# Redesigning a minibinder against a bacterial single-stranded DNA-binding protein

The target, single-stranded DNA-binding protein from Corynebacterium: MAYTTIVGTVGKDPELKFTNNGKAYTRVGIAWSERVKDRNGNWDDGPTVWVSATVFGKQAENLADSITKGMRVAATGHLKPETWASQQGEQTVFTMVADTIAPELTFHTAALTKPAAQQQPQQDVRNSAPPAGGNATDDQPPF

The starting design, a 74-residue helical minibinder: GPSGSMSPEEAARLAKFLQPVLMIYELFGKDNLRKFLKQSGVSERRQKRIIDAIENPDKDEVYEAVDEVLKELQ

Computed backbone of the complex, before any changes:
């Protein structure tokens, strides 16, 4: 079982769900394709890789509020293949219980908001640092 | 549920292929399901039949459409 990080595109808006014991979870469909060169030297789309990534608890609640269809995400966890059905092995899908799913920012920016219970301006104070010393945002996270 | 006349092995194989079909539809939508089925070697006619069956909530028709695909892949 491979522990890895995958990067791909969210297929549909994640829906928040609950187990019988009331624990929050969501499943995120994550897919990617790579460009491949065929035997004739032409570029084509390779097969799409399909992943169902599950997260639990508070992260699931935050993901359901944050992630929408078409966003790029990085997901880290144990990746499990599910090989379907013919002996030819034509298609494999993957499942993951993800330790972390996060926005992947190669192509767009993000603005982060604290959950509704603590919506205070701590972020704004850090981002509003005076320019007297240039951008004074340090490399160290405050937590 | 399935129509219920298969061997236990055939029924398990059918259910196993149906699971990713439904997962792809649920998490990625019908256009991506069509892509998944195309990559699996499923004809355009059978792609349409599977998608129509899922969208017209007829569980027995979904099983029948998937069962036909599995028989072709053998």
């Amino acid at each position: 079982m491979a522990y890895t990080t995958i990067v791909g595109t969210v297929g549909k808006d994640p829906e928040l769900k609950f187990t019988n014991n009331g624990k929050a979870y969501t499943r995120v469909g994550i897919a990617w394709s790579e460009r491949v060169k065929d035997r004739n030297g032409n570029w084509d789309d390779g097969p799409t890789v399909w992943v169902s990534a599950t997260v639990f608890g508070k992260q699931a609640e935050n993901l359901a509020d944050s992630i929408t269809k078409g966003m790029r995400v990085a997901a880290t966890g144990h990746l499990k293949p599910e090989t379907w059905a013919s002996q030819q092995g034509e298609q494999t899908v993957f499942t993951m219980v993800a330790d972390t799913i996060a926005p992947e920012l190669t192509f767009h920016t993000a603005a982060l908001t604290k959950p509704a219970a603590q919506q205070q301006p701590q972020q704004d104070v850090r981002n509003s640092a005076p320019p007297a010393g240039g951008n004074a945002t340090d490399d160290q996270p405050p937590f | 549920g399935p129509s219920g006349s298969m061997s236990p092995e055939e029924a398990a194989r059918l259910a196993k292929f149906l699971q990713p079909v439904l997962m792809i539809y649920e998490l990625f939508g019908k256009d991506n399901l069509r892509k998944f089925l195309k990559q699996s070697g499923v004809s355009e006619r059978r792609q349409k039949r599977i998608i129509d069956a899922i969208e017209n909530p007829d569980k027995d028709e979904v099983y029948e459409a998937v069962d036909e695909v599995l028989k072709e892949l053998q």

The site lay mostly on the target's β-strands, including G29, I30, A31, W50, S52, W84 and V93, with loop residues such as G11, K12 and K69 alongside. All structures and outcomes here were computed, and no affinity was measured.

## Round 1: I24V/S40I/V69A

I24V/S40I/V69A ranked higher than the start and became the working design. In helix 2, serine 40 had only grazed target Q91, whereas isoleucine lay against both Q91 and W84, plausibly burying more nonpolar surface. Valine 24 kept isoleucine's contact with target W50, and position 69 stayed clear of the interface. No change could be credited alone.

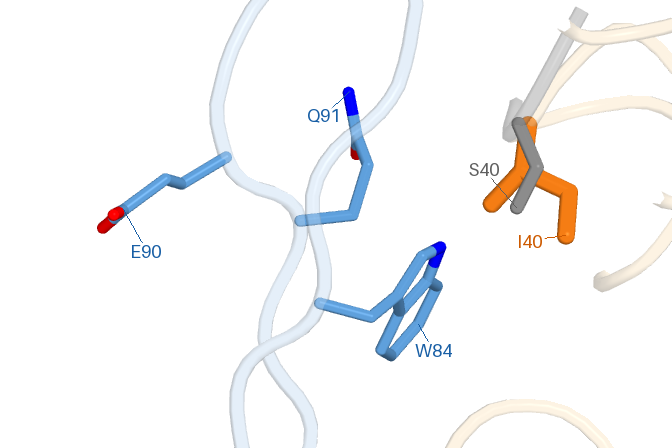
S40I near target W84, E90 and Q91, with the old side chain gray, the new one orange and target residues blue. Each close-up shows one of several predicted models, with close polar atoms joined by dashes; some don't hold up in repeat predictions, and the text doesn't count them.

## Round 2: L27S/N32A/I40S

L27S/N32A/I40S was predicted to be strongly deleterious. In helix 1, L27 had covered target R27, G29 and S52 and made a backbone hydrogen bond with K12; serine offered only a hydrogen bond to S52. Serine 40 likewise traded packing for a hydrogen bond to target Q91, while A32 still touched W50. Small polar groups apparently could not replace the lost hydrophobic contact.

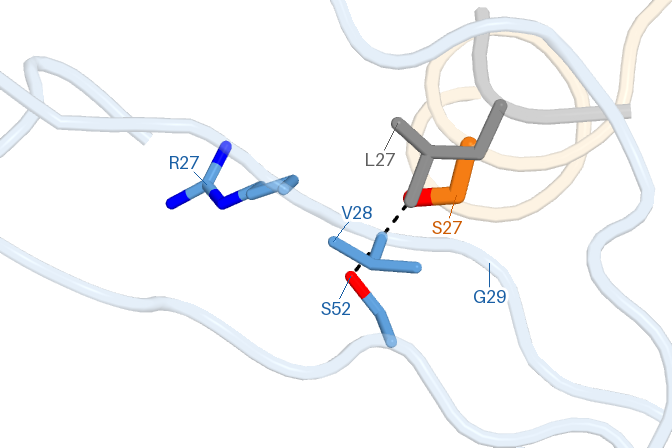
L27S beside target R27, V28, G29 and S52.

## Round 3: Q39Y/L73S

Q39Y/L73S came out behind in the prediction. Tyrosine 39 rested against target P47 and Q91 but lost glutamine's hydrogen bond to the T48 backbone, a possible cause. Serine 73 gave up only a glancing contact with target Q87.

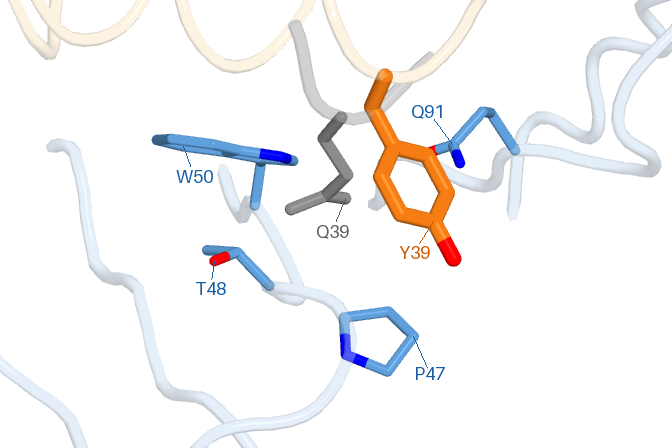
Q39Y among target P47, T48, W50 and Q91.

## Round 4: Y25G/F28L/Q39N

Y25G/F28L/Q39N ranked far lower. The binder's F28 ring had spanned target G11, G29, I30, A31 and W50; leucine no longer reached G11 or A31. The shorter N39 bonded to target Q91 instead of T48. Position 25 remained marginal to the interface, although glycine may have destabilized helix 1.

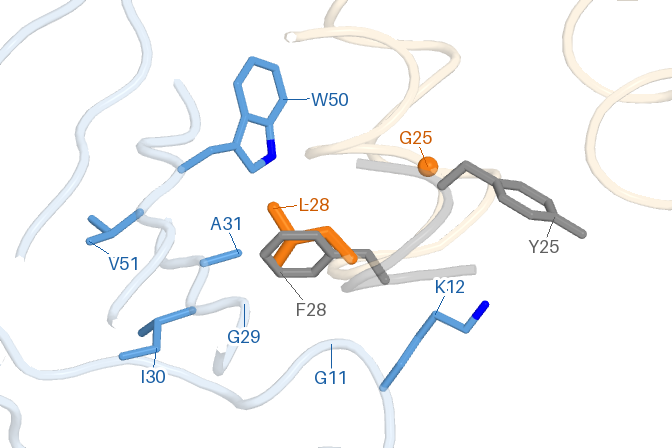
F28L and Y25G with target G11, K12, G29, A31 and W50.

## Round 5: L27A/F28Q/E72S

L27A/F28Q/E72S was expected to reduce affinity sharply. No reliable binding arrangement emerged, so new contacts could not be read. E72 had only brushed target Q87, making the loss of two neighboring hydrophobic side chains the likelier cause.

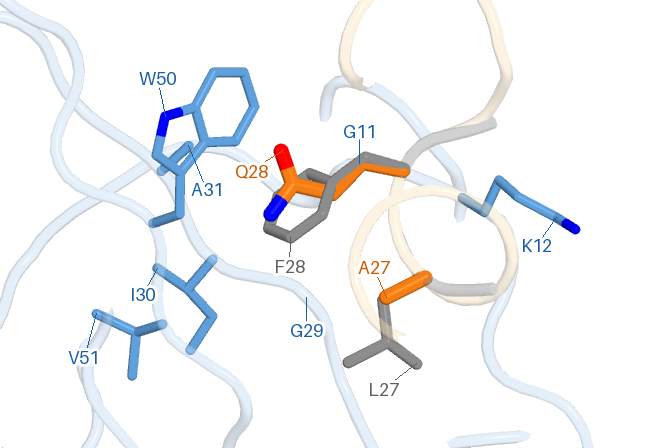
F28Q and L27A, overlaid on the earlier design's pose, near target K12, G29 and W50.

## Round 6: F17Y/L27I/F28M

F17Y/L27I/F28M was predicted to be very harmful, again leaving the binder's placement uncertain. F17 had leaned on target W84, and L27 and F28 had shared the surface around target G29. Both 27 and 28 stayed nonpolar, which suggested that shape mattered too.

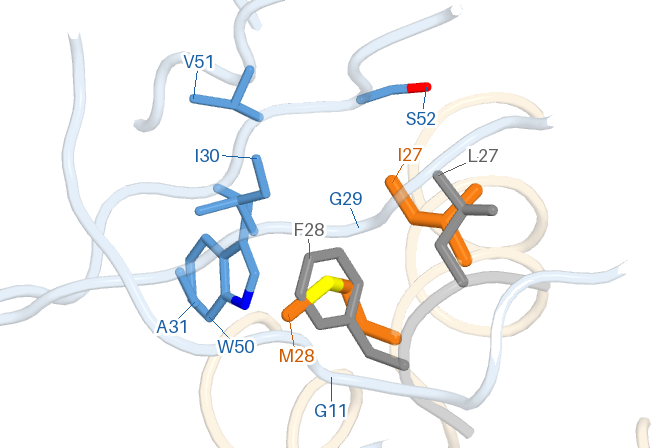
F28M and L27I around target G29, W50 and S52.

## Round 7: F28M/I40W

F28M/I40W ranked lower. Methionine 28 touched target G29, W50 and V51 but left G11, I30 and A31, perhaps because a flexible chain covers less than a flat ring. Tryptophan 40 added target E90 to isoleucine's partners, while binder F17, P20 and M23 all lost contacts.

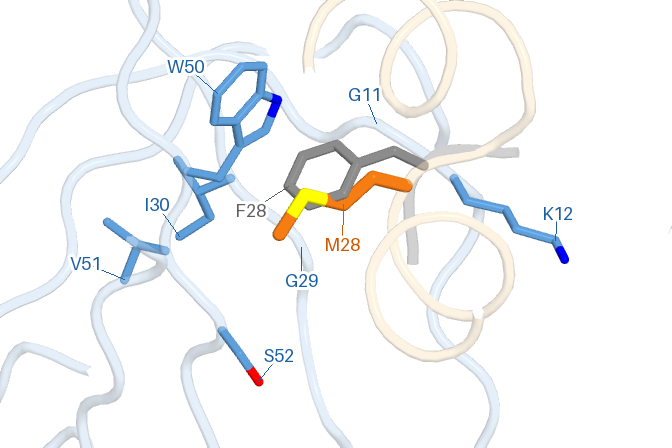
F28M near target G11, G29, I30, W50 and V51.

## Round 8: F28Y/G29S/K35R

The prediction put F28Y/G29S/K35R far behind. Tyrosine kept phenylalanine's contacts and added hydrogen bonds to the target backbone at I30 and V51; burying its hydroxyl may have cost more than those bonds repaid. Arginine 35 still bonded to target T48 but lost lysine's packing against W50. The binder's loop residue 29 lost its faint contact with target K12.

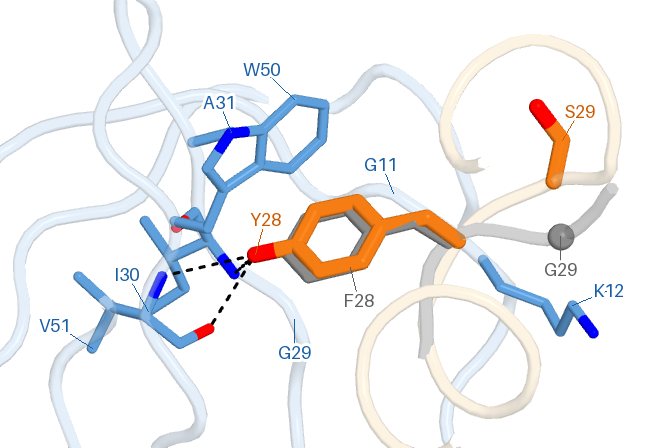
F28Y and G29S with target K12, I30, W50 and V51.

## Round 9: F28W/N32V

F28W/N32V was predicted to be roughly neutral, and the working design stayed unchanged. Tryptophan 28 retained target G29, I30 and W50, exchanging G11 and A31 for V51. Valine 32 lay against W50, as asparagine had. A larger ring seemed tolerable, although binder P20, M23 and V24 lost contacts.

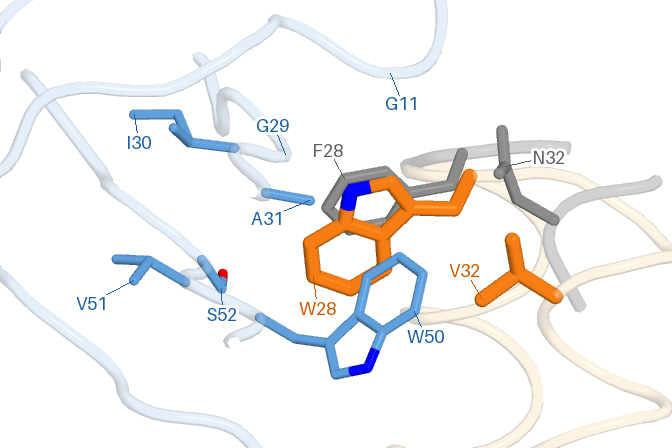
F28W and N32V beside target G29, I30, W50 and V51.

## Round 10: P20A/G29D

P20A/G29D was expected to enhance affinity and was carried forward. Alanine kept proline's contacts with target W84 and V93 and, being better suited to a helix, may have steadied helix 1. Where glycine had skimmed target K12, aspartate 29 formed a salt bridge with target K69. Binder F28 and N32 also gained hydrogen bonds to K12 and W50, respectively. Either change could have been responsible.

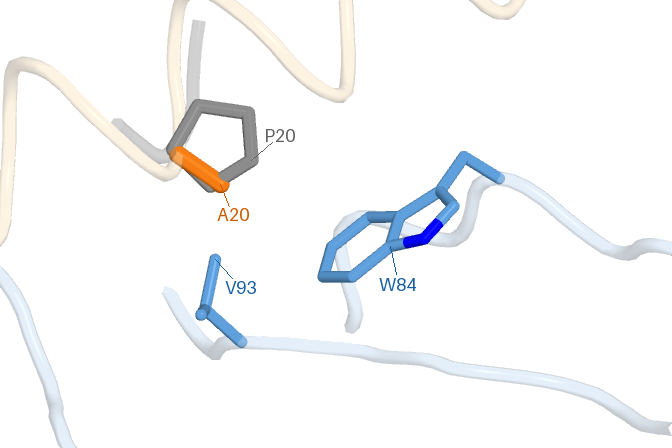
P20A next to target W84 and V93.

## Round 11: F17Y/Q39D

F17Y/Q39D was predicted to be deleterious. Tyrosine 17 stayed against target W84 and added a hydrogen bond to it. Q39 had touched target P47, T48 and W50, but aspartate hardly reached T48. Being shorter and unable to donate a hydrogen bond, it probably could not replace glutamine's link to the T48 backbone.

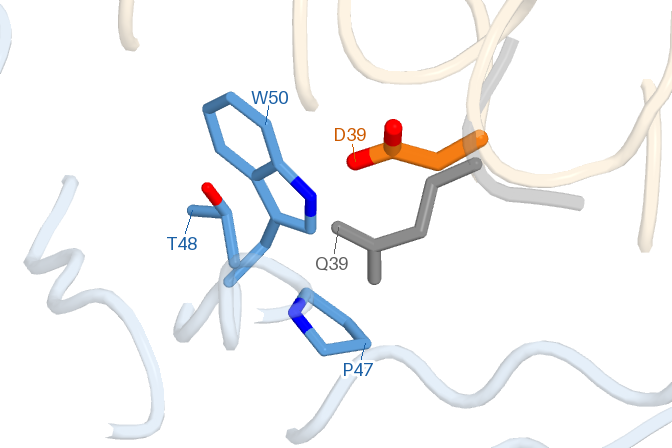
Q39D near target P47, T48 and W50.

## Round 12: F28Q/D29R/Q74R

F28Q/D29R/Q74R ranked much lower, with no dependable pose. The changes removed the ring at 28, put a positive charge where aspartate had paired with target K69, and replaced a terminal glutamine that touched target S86. Lost packing and charge repulsion were both plausible explanations.

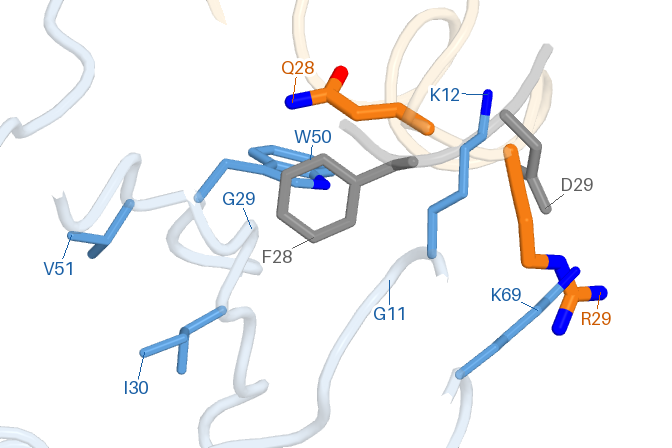
F28Q and D29R, superimposed on the earlier design's pose, with target G29, W50 and K69.

## Round 13: V24F/L27D

V24F/L27D came out far behind in the prediction. Aspartate 27 made a salt bridge with target R27 and a hydrogen bond to S52, but lost leucine's contacts with G29 and K12. Phenylalanine 24 reached target V93 as well as W50, and the binder shifted. Added bulk or a partly buried charge may have displaced it.

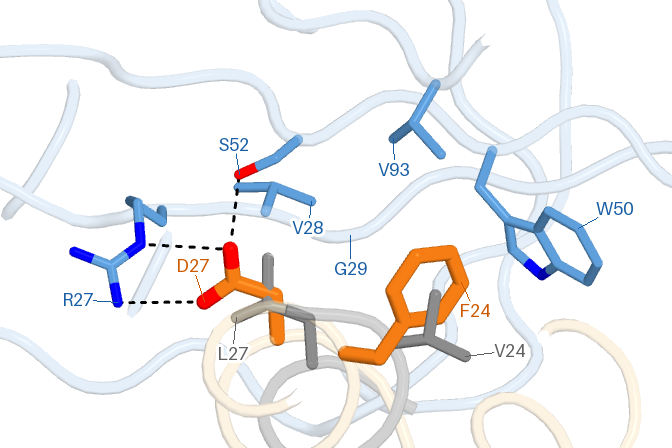
L27D and V24F among target R27, G29, W50, S52 and V93.

## Round 14: S5N/L70F

S5N/L70F was predicted to be helpful and became the working design. Neither new residue touched the target consistently, though L70 had grazed target W84. Binder R13 gained a contact with W84, but the effect may have been indirect, and the contacts did not clearly explain it.

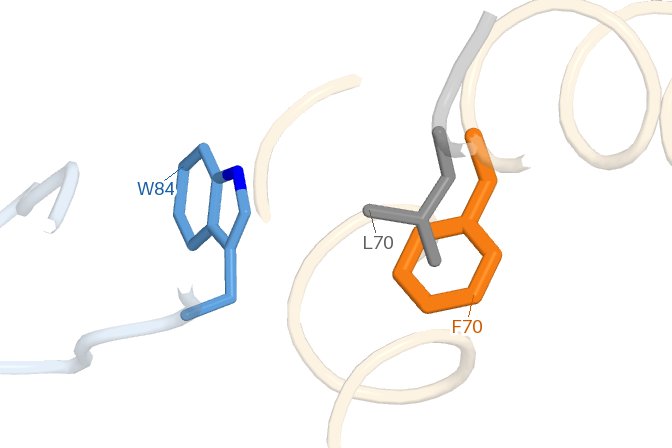
L70F shown with target W84.

## Round 15: R13L/F28I

A large reduction in affinity was expected for R13L/F28I, and the binder could not be placed with confidence. R13 had rested against target W84. Isoleucine 28, branched close to the backbone, probably could not reproduce the ring's reach from target G11 to W50.

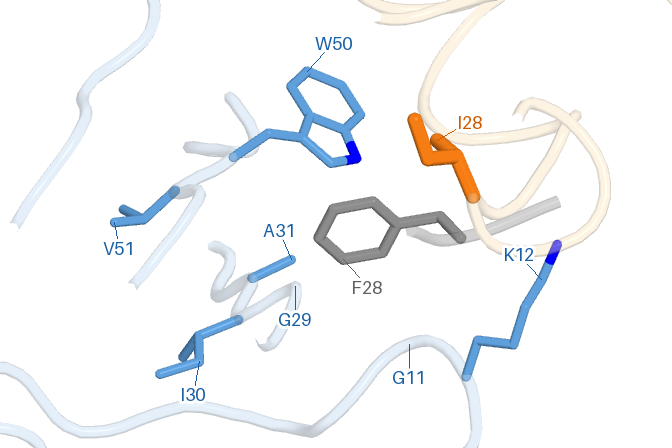
F28I, laid over the earlier design's pose, near target G11, G29, A31 and W50.

## Round 16: F17M/F28Y

F17M/F28Y ranked lower. Methionine 17 still met target W84, though without an aromatic ring. Tyrosine 28 again preserved the packing and bonded to the target backbone at I30 and V51, but the backbone hydrogen bond to K12 disappeared. As in round 8, the hydroxyl brought no evident benefit.

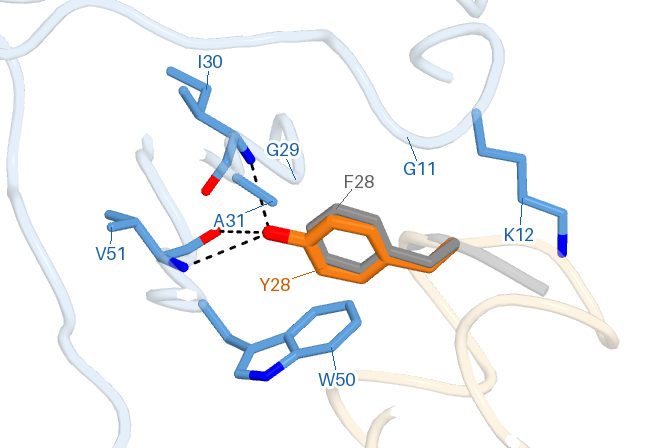
F28Y beside target K12, I30, W50 and V51.

## What this target wants from a binder

The best design came from round 14 and carried S5N/P20A/I24V/G29D/S40I/V69A/L70F. It ranked far higher than the start, with a confidently predicted interface.

Its sequence: GPSGNMSPEEAARLAKFLQAVLMVYELFDKDNLRKFLKQIGVSERRQKRIIDAIENPDKDEVYEAVDEAFKELQ

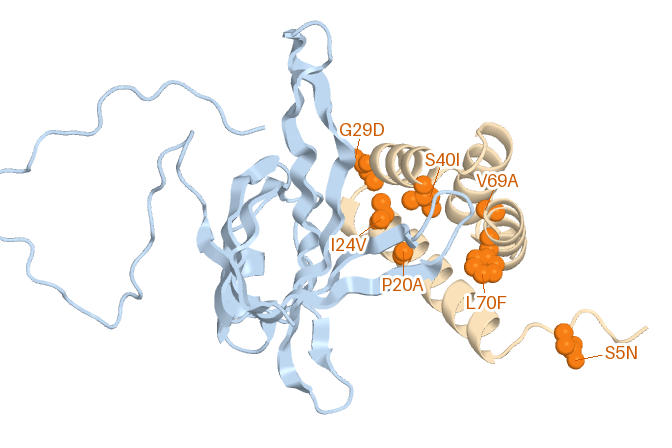
The final complex, with the target pale blue, the binder pale orange and side chains differing from the start as orange spheres.

The predictions favored a hydrophobic center at binder L27 and F28, covering the strand around target G29, where the absence of a side chain leaves room for close packing. Every variant replacing L27 ranked far lower. At 28, only the tryptophan variant matched phenylalanine; those with tyrosine, glutamine, leucine, isoleucine or methionine fell behind. Changes always came in groups, so these preferences remained inferences.

Around that center, the favored design placed nonpolar F17, A20, M23, V24 and F36 over target W50, W84 and V93, with I40 against Q91. Its polar contacts lay around the rim: binder Q39 and K35 bonded to target T48, N32 to W50, and acidic E26 and D29 paired with target K17 and K69. The predictions argued against shortening or enlarging Q39, and against trading central hydrophobic packing for extra hydrogen bonds or charges.